The target was a bacterial ester cyclase: MSRDNATIVRQFVDDVITQGNIEAAGKYIWEDVVEQVPLPGQGPGLEGLKDILRAMRTGFPDIVFSIQEQITEHDKVASRFEWTGTHNGEFLGIPATGRPVRVWGIVIDRLEEGRIKDTRIIMDTMSLMGQLGVLPPPPTP

The starting binder was a nanobody, numbered sequentially along its chain: EVQLVESGGGLVQTGDSLRLSCAASGSISDDSIVAWFRQAPGKQRELVARVFGDRDPYYADFAKVRFTISRDTAKQTVYLQMSSLRPEDTAVYYCAVFQNMRFYWGQGTQVTVSS

Structure prediction before any mutation:
């Protein structure tokens, strides 16, 4: 079996997120996909998810999203990822800083008939804010 | 969505004190970060002070002795008490709130410290 759920997730990440082919997201994701941990203001379904991907690419036009490891169970794929980029556009209310970032996280995707049907993601947002210089390191106790 | 309005800026002399206020419309959660930033002409916006919930404040080195941040959650208001002001404190001061994975900023209030 050369085409499994983990491979589909890797292809989505590379094609849509890293290479920026956001309009091709429907090849990997159902139109009625459910985001279980939506960002504020994220709309429903595939269009809402594409809006988030556009926002990330606006903030970080050179984004590279790398899957570090995956665990598969039945119809779910858990991916530990790391993404990098340069903060050259507005993101999460922060004007461009020109700073490079490296951010890790985990996403769990459930696939149905070879496409993502629901998803939930977490990434280290506090580290991101620290790297952008808006939340400096906490003081030493 | 949170909207923030700063007030209390102005022209003062070296050694003076000022109190900046930041009124929030909309809800500020108990576990948000509230902060003051400043931006001098031609410089990057820099942190002055922040408070996470009811924890002890964090201050930039230049602010540790001279500035005090406080929050009145009942009034939805954040304060910055500035003392012993110096010309290098001249900047636009911004109130900021981080919650729901997003920064919200006020429009800023000008503080000008003359010699």
């Amino acid at each position: 079996m050369s085409r499994d759920n983990a491979t589909i997730v890797r292809q989505f990440v590379d094609d849509v997120i890293t290479q920026g082919n956001i309009e091709a997201a429907g090849k990997y994701i159902w139109e009625d996909v459910v985001e279980q941990v939506p960002l504020p203001g994220q709309g429903p379904g595939l269009e809402g998810l594409k809006d988030i991907l556009r926002a990330m690419r606006t903030g970080f036009p050179d984004i590279v999203f790398s899957i570090q490891e995956q665990i598969t169970e039945h119809d779910k794929v858990a991916s530990r990822f790391e993404w990098t980029g340069t903060h050259n556009g507005e993101f999460l209310g922060i004007p461009a800083t020109g700073r490079p970032v490296r951010v890790w996280g985990i996403v769990i995707d459930r696939l149905e008939e070879g496409r993502i049907k629901d998803t939930r993601i977490i990434m280290d947002t506090m580290s991101l804010m620290g790297q952008l210089g808006v939340l400096p390191p906490p003081p030493t106790p | 969505e949170v909207q923030l309005v700063e007030s209390g800026g102005g022209l003062v002399q070296t050694g003076d004190s000022l109190r900046l206020s930041c009124a929030a419309s909309g809800s500020i959660s108990d576990d948000s970060i509230v902060a003051w930033f400043r931006q001098a002409p031609g410089k990057q916006r820099e942190l002055v002070a922040r408070v996470f919930g009811d924890r002890d404040p964090y201050y930039a080195d230049f602010a540790k002795v001279r500035f005090t941040i406080s929050r009145d959650t009942a009034k939805q208001t954040v304060y910055l008490q500035m003392s012993s002001l110096r010309p290098e404190d001249t900047a636009v001061y911004y109130c900021a709130v981080f919650q729901n994975m997003r920064f919200y900023w006020g429009q800023g209030t000008q503080v000008t410290v003359s010699s």

All structures and binding outcomes described here were computed rather than measured.

The first variant put leucine in place of Ile33 in CDR1 and serine in place of Arg50 in CDR2. The starting binder had no reliable pose from which to read contacts. Compared with it, the variant showed a large gain in predicted affinity and became the parent. Leu33 brushed target Val134 and Leu135, and Ser50 brushed Pro136. Removing a bulky charge beside this nonpolar stretch may have helped, although neither substitution was tested alone.

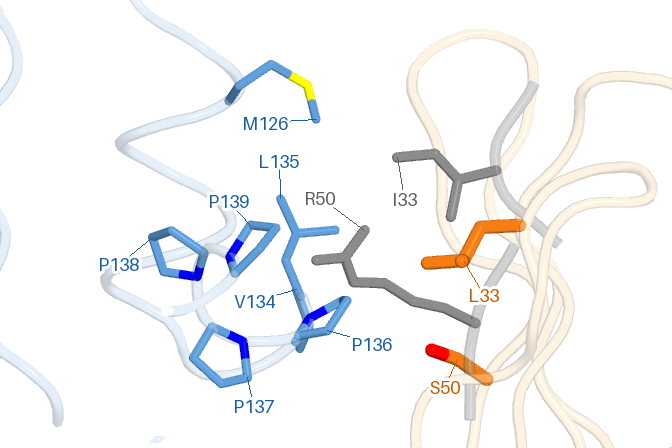
Leu33 and Ser50 near target Val134 to Pro139, with old side chains gray, new ones orange and target residues blue. The close-ups each come from a single predicted structure, whose polar contacts are dashed; the text counts only contacts that most of the models share.

Next came glycine in place of Arg55 in CDR2 and, in CDR3, tyrosine for Phe98, leucine for Met101 and tyrosine for Arg102. Arg55 had no lasting contact. Phe98 had touched target Met129, Met101 had touched Pro40 and Thr125, and Arg102 had lain against Leu92 and Gly93 while forming a salt bridge with Glu90. The modelled variant looked like a better binder and became the parent. The packing partners stayed the same and the salt bridge disappeared, suggesting that it was dispensable.

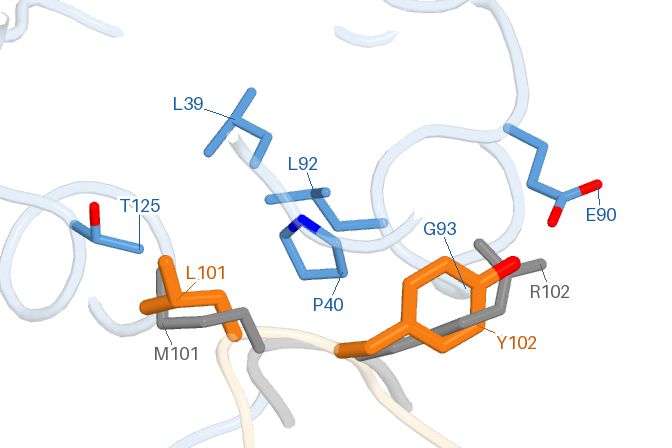
Leu101 and Tyr102 with target Pro40, Glu90, Leu92, Gly93 and Thr125.

Glutamate in place of Tyr58 in CDR2 was paired with glycine in place of Leu101. The tyrosine had rested on target Pro136 and Pro137, the leucine on Pro40 and Thr125. Interaction was predicted to be strongly disfavoured relative to the parent. Glu58 kept only Pro136, and Gly101 merely grazed Pro40 and Leu92. The lost nonpolar packing probably outweighed a new contact between binder Leu33 and target Leu135.

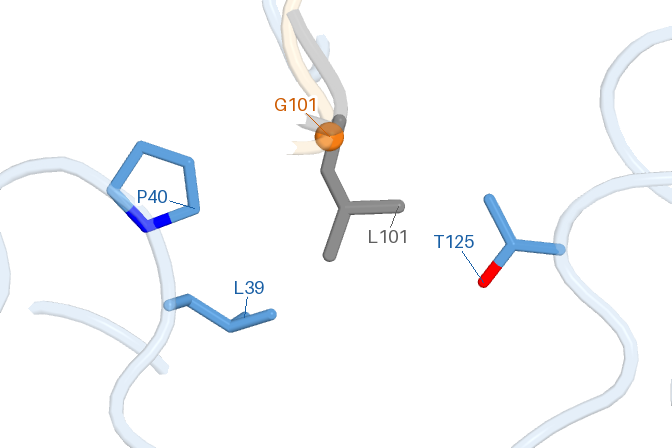
Glycine in place of Leu101, near target Leu39, Pro40 and Thr125.

The same two contact residues changed again, with phenylalanine in place of Tyr58 and methionine in place of Leu101, while valine replaced CDR3's Asn100, which skimmed target Pro40. The prediction was a probable large impairment. Phe58 kept both prolines and Val100 still skimmed Pro40, but Met101 touched only Thr125. Reduced packing on Pro40 or the missing tyrosine hydroxyl may have contributed.

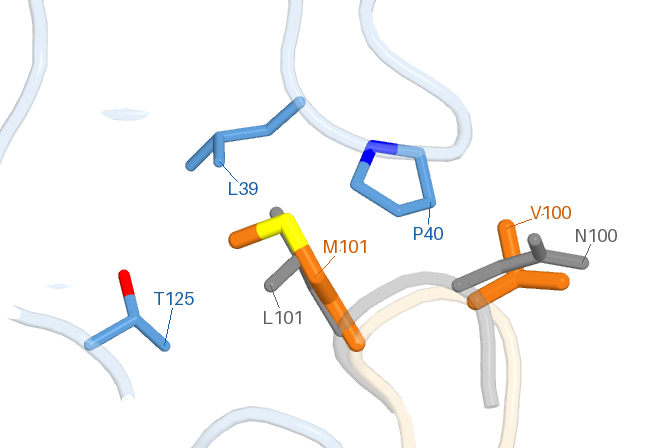
Met101 and Val100 near target Leu39, Pro40 and Thr125.

Threonine in place of Ser29 and alanine in place of Ser32, both in CDR1, accompanied threonine for Pro57 in CDR2. None of the old residues consistently touched the target. With these adopted, the target was expected to be held about equally tightly, and the parent was kept. The new residues also stayed off the interface, which plausibly explained the tolerance, though binder Tyr98 gained target Leu135.

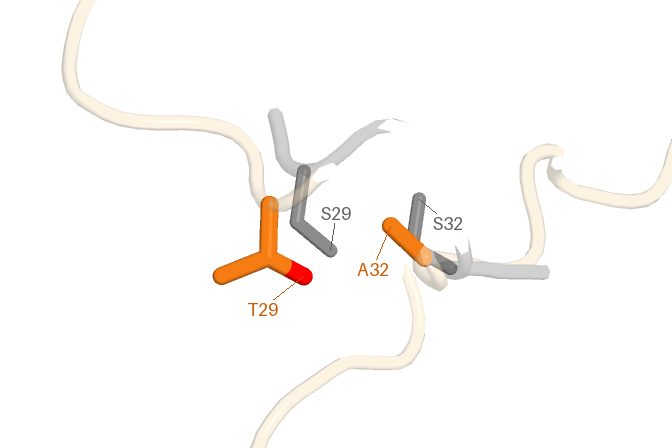
Thr29 and Ala32, with no target residue close enough to draw.

Isoleucine in place of Tyr58 and phenylalanine in place of Tyr102 altered the rings lying on target Pro136 and Pro137, and on Leu92 and Gly93, respectively. Compared with the parent, this binder showed a large loss of predicted affinity. It could not be placed reliably, so contacts could not say whether the lost ring at 58 or the lost hydroxyl at 102 mattered.

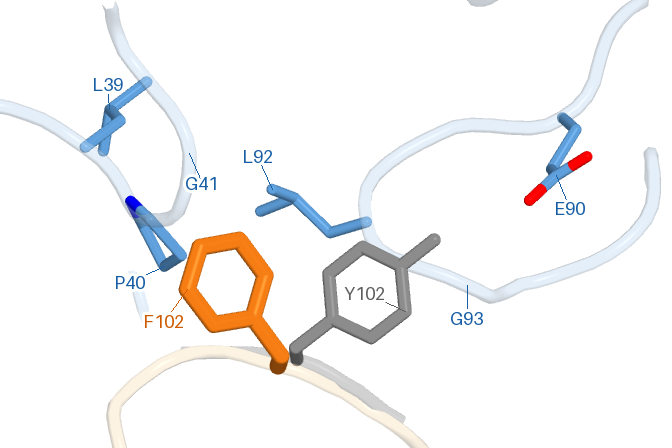
Phe102, overlaid on the parent's pose, near target Pro40, Glu90, Leu92 and Gly93.

Another variant carried alanine in place of Ser32, serine in place of CDR2's Asp56 and lysine in place of Asn100. Only Asn100 had reached the target, lightly, at Pro40. In the model it looked like neither a better nor a worse binder, and the parent stayed. Lys100 kept that glancing contact and the others made no steady ones, consistent with peripheral positions.

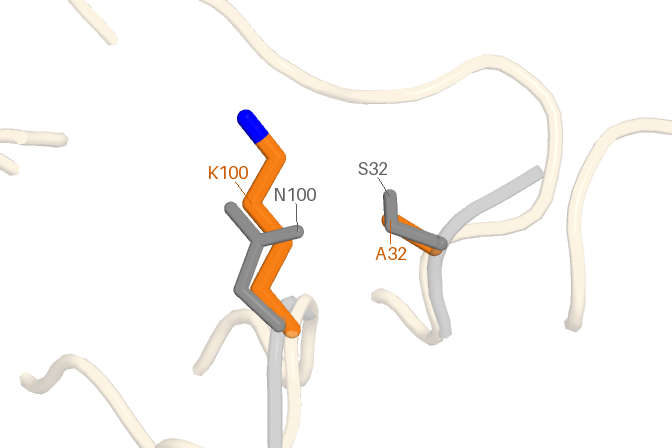
Lys100 and Ala32, with no target residue within drawing range.

Proline in place of Leu33 came with arginine for Tyr98, histidine for Tyr102 and proline for Phe103. Leu33 had touched target Pro136, Tyr98 Met129, and Tyr102 Leu92 and Gly93. Phe103, in CDR3, had made a backbone-to-backbone hydrogen bond with target Leu92 while nestling among Gly93, Ile94, Met129 and Val134. Binding was predicted to be heavily disfavoured, and no dependable pose emerged. Proline lacks both an aromatic ring and a backbone NH, so position 103 was one plausible cause among several.

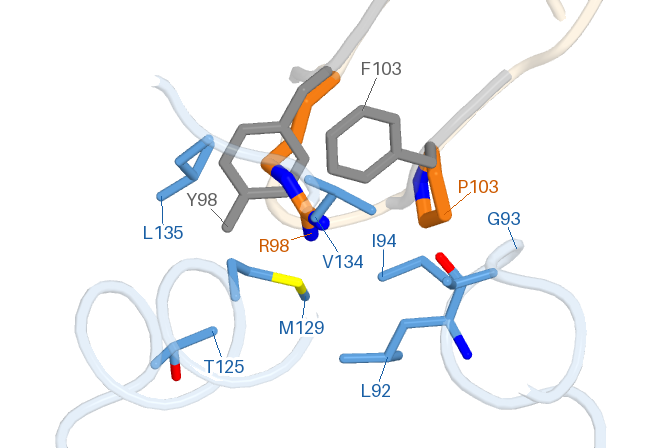
Pro103 and Arg98, overlaid on the parent's pose, near target Leu92, Ile94, Met129 and Val134.

Asparagine in place of Ser50, which grazed target Pro136, was combined with phenylalanine for both Leu101 and Tyr102 and arginine for Phe103. These CDR3 residues had covered the target around Pro40, Leu92 and Ile94. The computed verdict was a probable severe impairment. The binder had no settled pose, perhaps partly because arginine brought a charge to a hydrophobic patch.

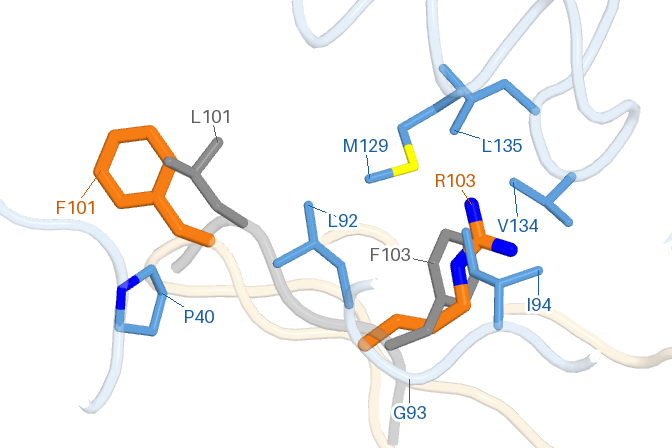
Arg103 and Phe101, overlaid on the parent's pose, near target Pro40, Ile94, Met129 and Val134.

Aspartate in place of Tyr58 was tried with phenylalanine in place of both Tyr98 and Leu101. Their target partners had been the proline pair, Met129, and Pro40 with Thr125, respectively. If these were adopted, the target was expected to be held far more weakly. Asp58 lost Pro137, Phe98 kept Met129, Phe101 traded Pro40 for Leu39, and binder Leu33 gained Leu135. Like glutamate earlier, an acid probably covered the prolines poorly.

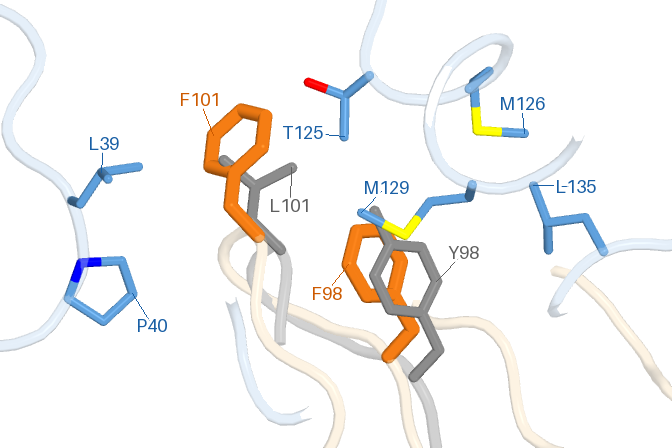
Phe101 and Phe98 with target Leu39, Pro40, Thr125 and Met129.

Alanine in place of Val34, a CDR1 residue without steady contact, joined arginine in place of both Asn100 and Tyr102. Asn100 had brushed target Pro40, and Tyr102 had covered Leu92 and Gly93. Against the parent, this binder showed a loss of predicted affinity. Those contacts persisted and Arg102 restored the salt bridge with Glu90, so contacts did not explain the loss. Exposed salt bridges often contribute little, because both charges must shed water.

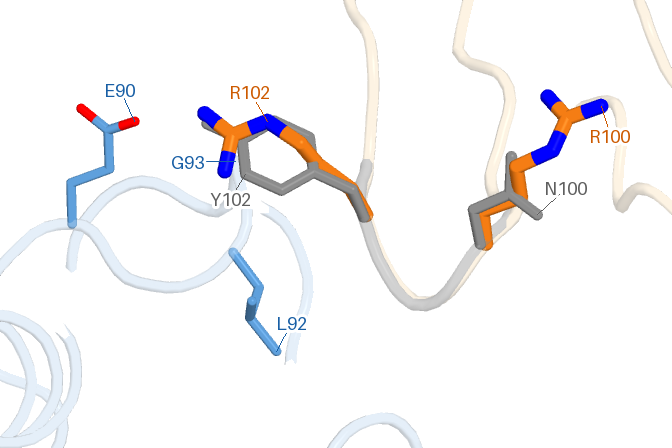
Arg102 and Arg100 with target Glu90, Leu92 and Gly93.

Lysine in place of Leu33 and tryptophan in place of Tyr58 changed two partners of target Pro136, while leucine in place of both Tyr98 and Phe103 changed two partners of Met129. The modelled variant looked like a much worse binder than the parent. Its placement was uncertain, but losing two CDR3 rings and adding a charge may have spoiled the nonpolar fit.

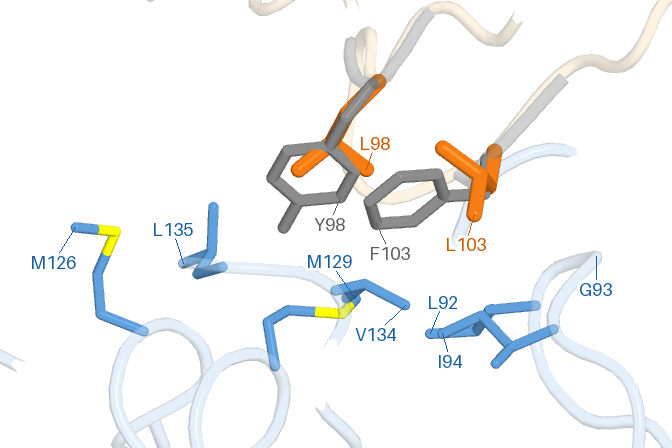
Leu103 and Leu98 with target Leu92, Ile94, Met129 and Val134.

Tryptophan in place of both Tyr58 and Leu101, with tyrosine in place of Phe103, enlarged the side chains on the target's proline pair, on Pro40 and Thr125, and on the Ile94 patch. Interaction was predicted to be disfavoured. Both tryptophans kept the old partners, Trp101 added Leu39, and binder Leu47 and Tyr98 gained Leu135. Tyr103 retained the Leu92 bond and hydrogen-bonded to the Val134 backbone, but lost Gly93 and Met129. The added contacts apparently did not amount to a better fit.

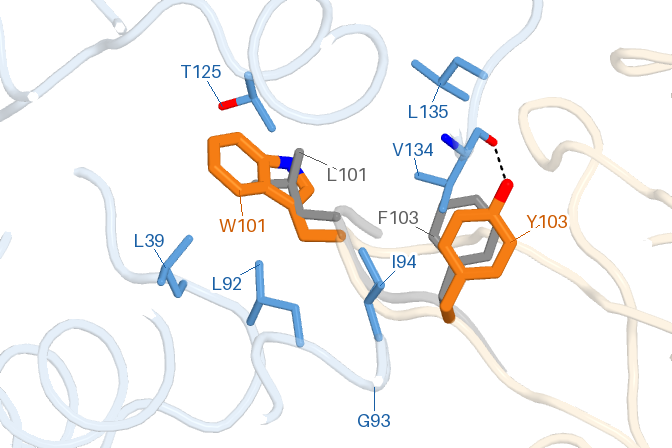
Tyr103 and Trp101 with target Leu39, Leu92, Ile94, Thr125 and Val134.

At those same contact sites, a further variant had leucine in place of Tyr58 and tryptophan in place of both Leu101 and Phe103. The prediction was a probable large impairment. No trustworthy pose was found, leaving crowding in CDR3 and the missing ring at 58 as possible reasons.

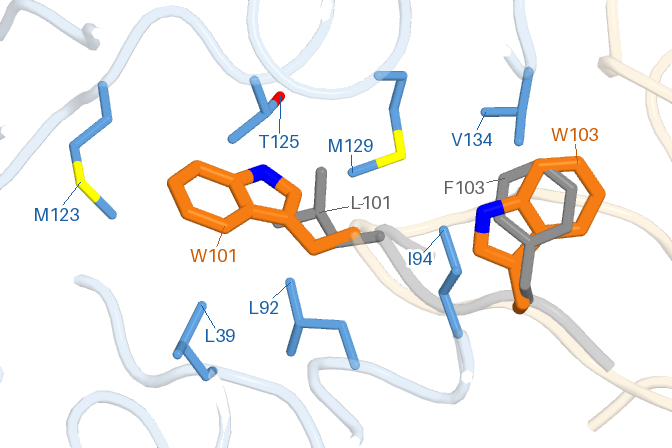
Trp103 and Trp101 with target Leu39, Ile94, Thr125 and Met129.

Alanine in place of Leu101, glutamine in place of Tyr102 and tyrosine in place of Phe103 altered the stretch that covered target Pro40, Leu92 and Ile94. With these adopted, the target was expected to be held much more weakly. The binding mode was unresolved, possibly because positions 101 and 102 now offered too little nonpolar surface.

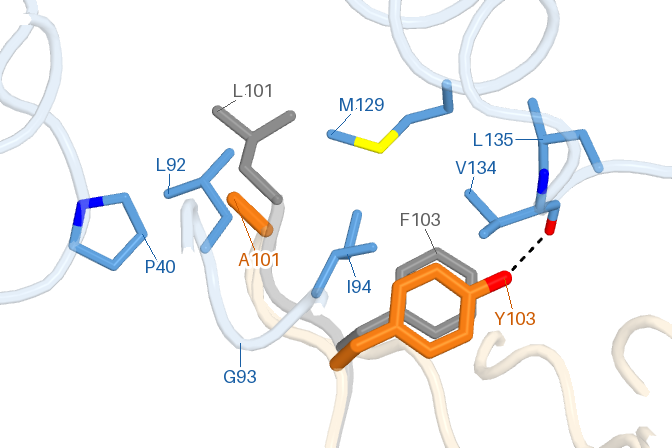
Tyr103 and Ala101 with target Pro40, Leu92, Ile94 and Met129.

Alanine in place of Ser32 and lysine in place of Asn100 returned, now with aspartate in place of Phe52 in CDR2. Of the old residues, only Asn100 had a contact, a faint one with target Pro40. Compared with the parent, this binder showed a gain in predicted affinity and was kept. Lys100 still only grazed Pro40, Ala32 and Asp52 made no lasting contact, and binder Tyr98 gained Leu135. The earlier neutral variant containing Ala32 and Lys100 pointed toward Asp52, but it also carried Ser56, so the effect was not isolated. Contacts gave no clear explanation, since the Leu135 contact had also appeared without benefit.

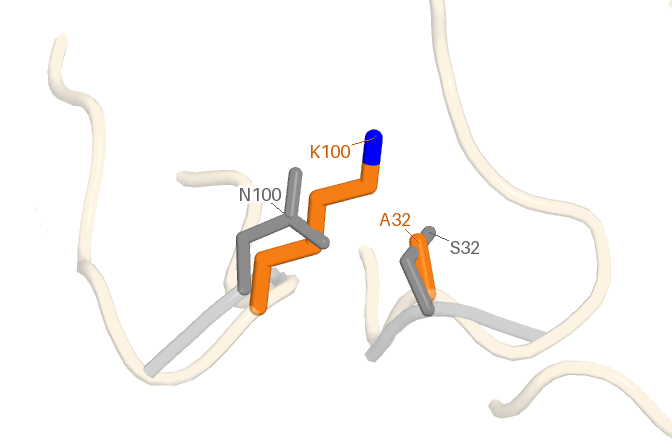
Lys100 and Ala32, with no target residue near enough to show.

That variant was the best overall, predicted to bind far better than the start: EVQLVESGGGLVQTGDSLRLSCAASGSISDDALVAWFRQAPGKQRELVASVDGDGDPYYADFAKVRFTISRDTAKQTVYLQMSSLRPEDTAVYYCAVYQKLYFYWGQGTQVTVSS

It carried Ala32, Leu33, Ser50, Asp52, Gly55, Tyr98, Lys100, Leu101 and Tyr102, and its interface was modelled with confidence.

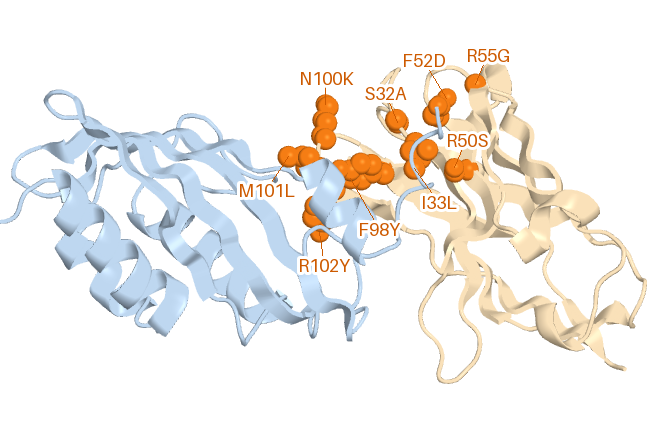
The final complex, with the target pale blue, the binder pale orange and side chains that differ from the start as orange spheres.

Overall, the predictions favoured well-fitted nonpolar and aromatic side chains against a site made mostly of loops. In CDR3, these were Tyr98 on target Met129 and Leu135, Leu101 on Pro40 and Thr125, and Tyr102 on Pro40, Leu92 and Gly93. Binder Phe103 lay among target Gly93, Ile94, Val134 and Leu135, its backbone bonded to Leu92. In CDR2, Tyr58 covered target Pro136 and Pro137. The framework contributed too, with Phe37 on target Val134, Leu47 on Pro136 and Trp105 on Pro95, while Gln44 and Trp105 hydrogen-bonded to the backbones of Thr97 and Gly93, respectively.

The predictions went against acids at 58, much smaller or larger residues at 101, and charge or proline at 103. Every variant that replaced Tyr58, Leu101, Tyr102 or Phe103 fared worse, though always with several substitutions at once. New charge was best tolerated at positions with little or no target contact, such as 52 and 100.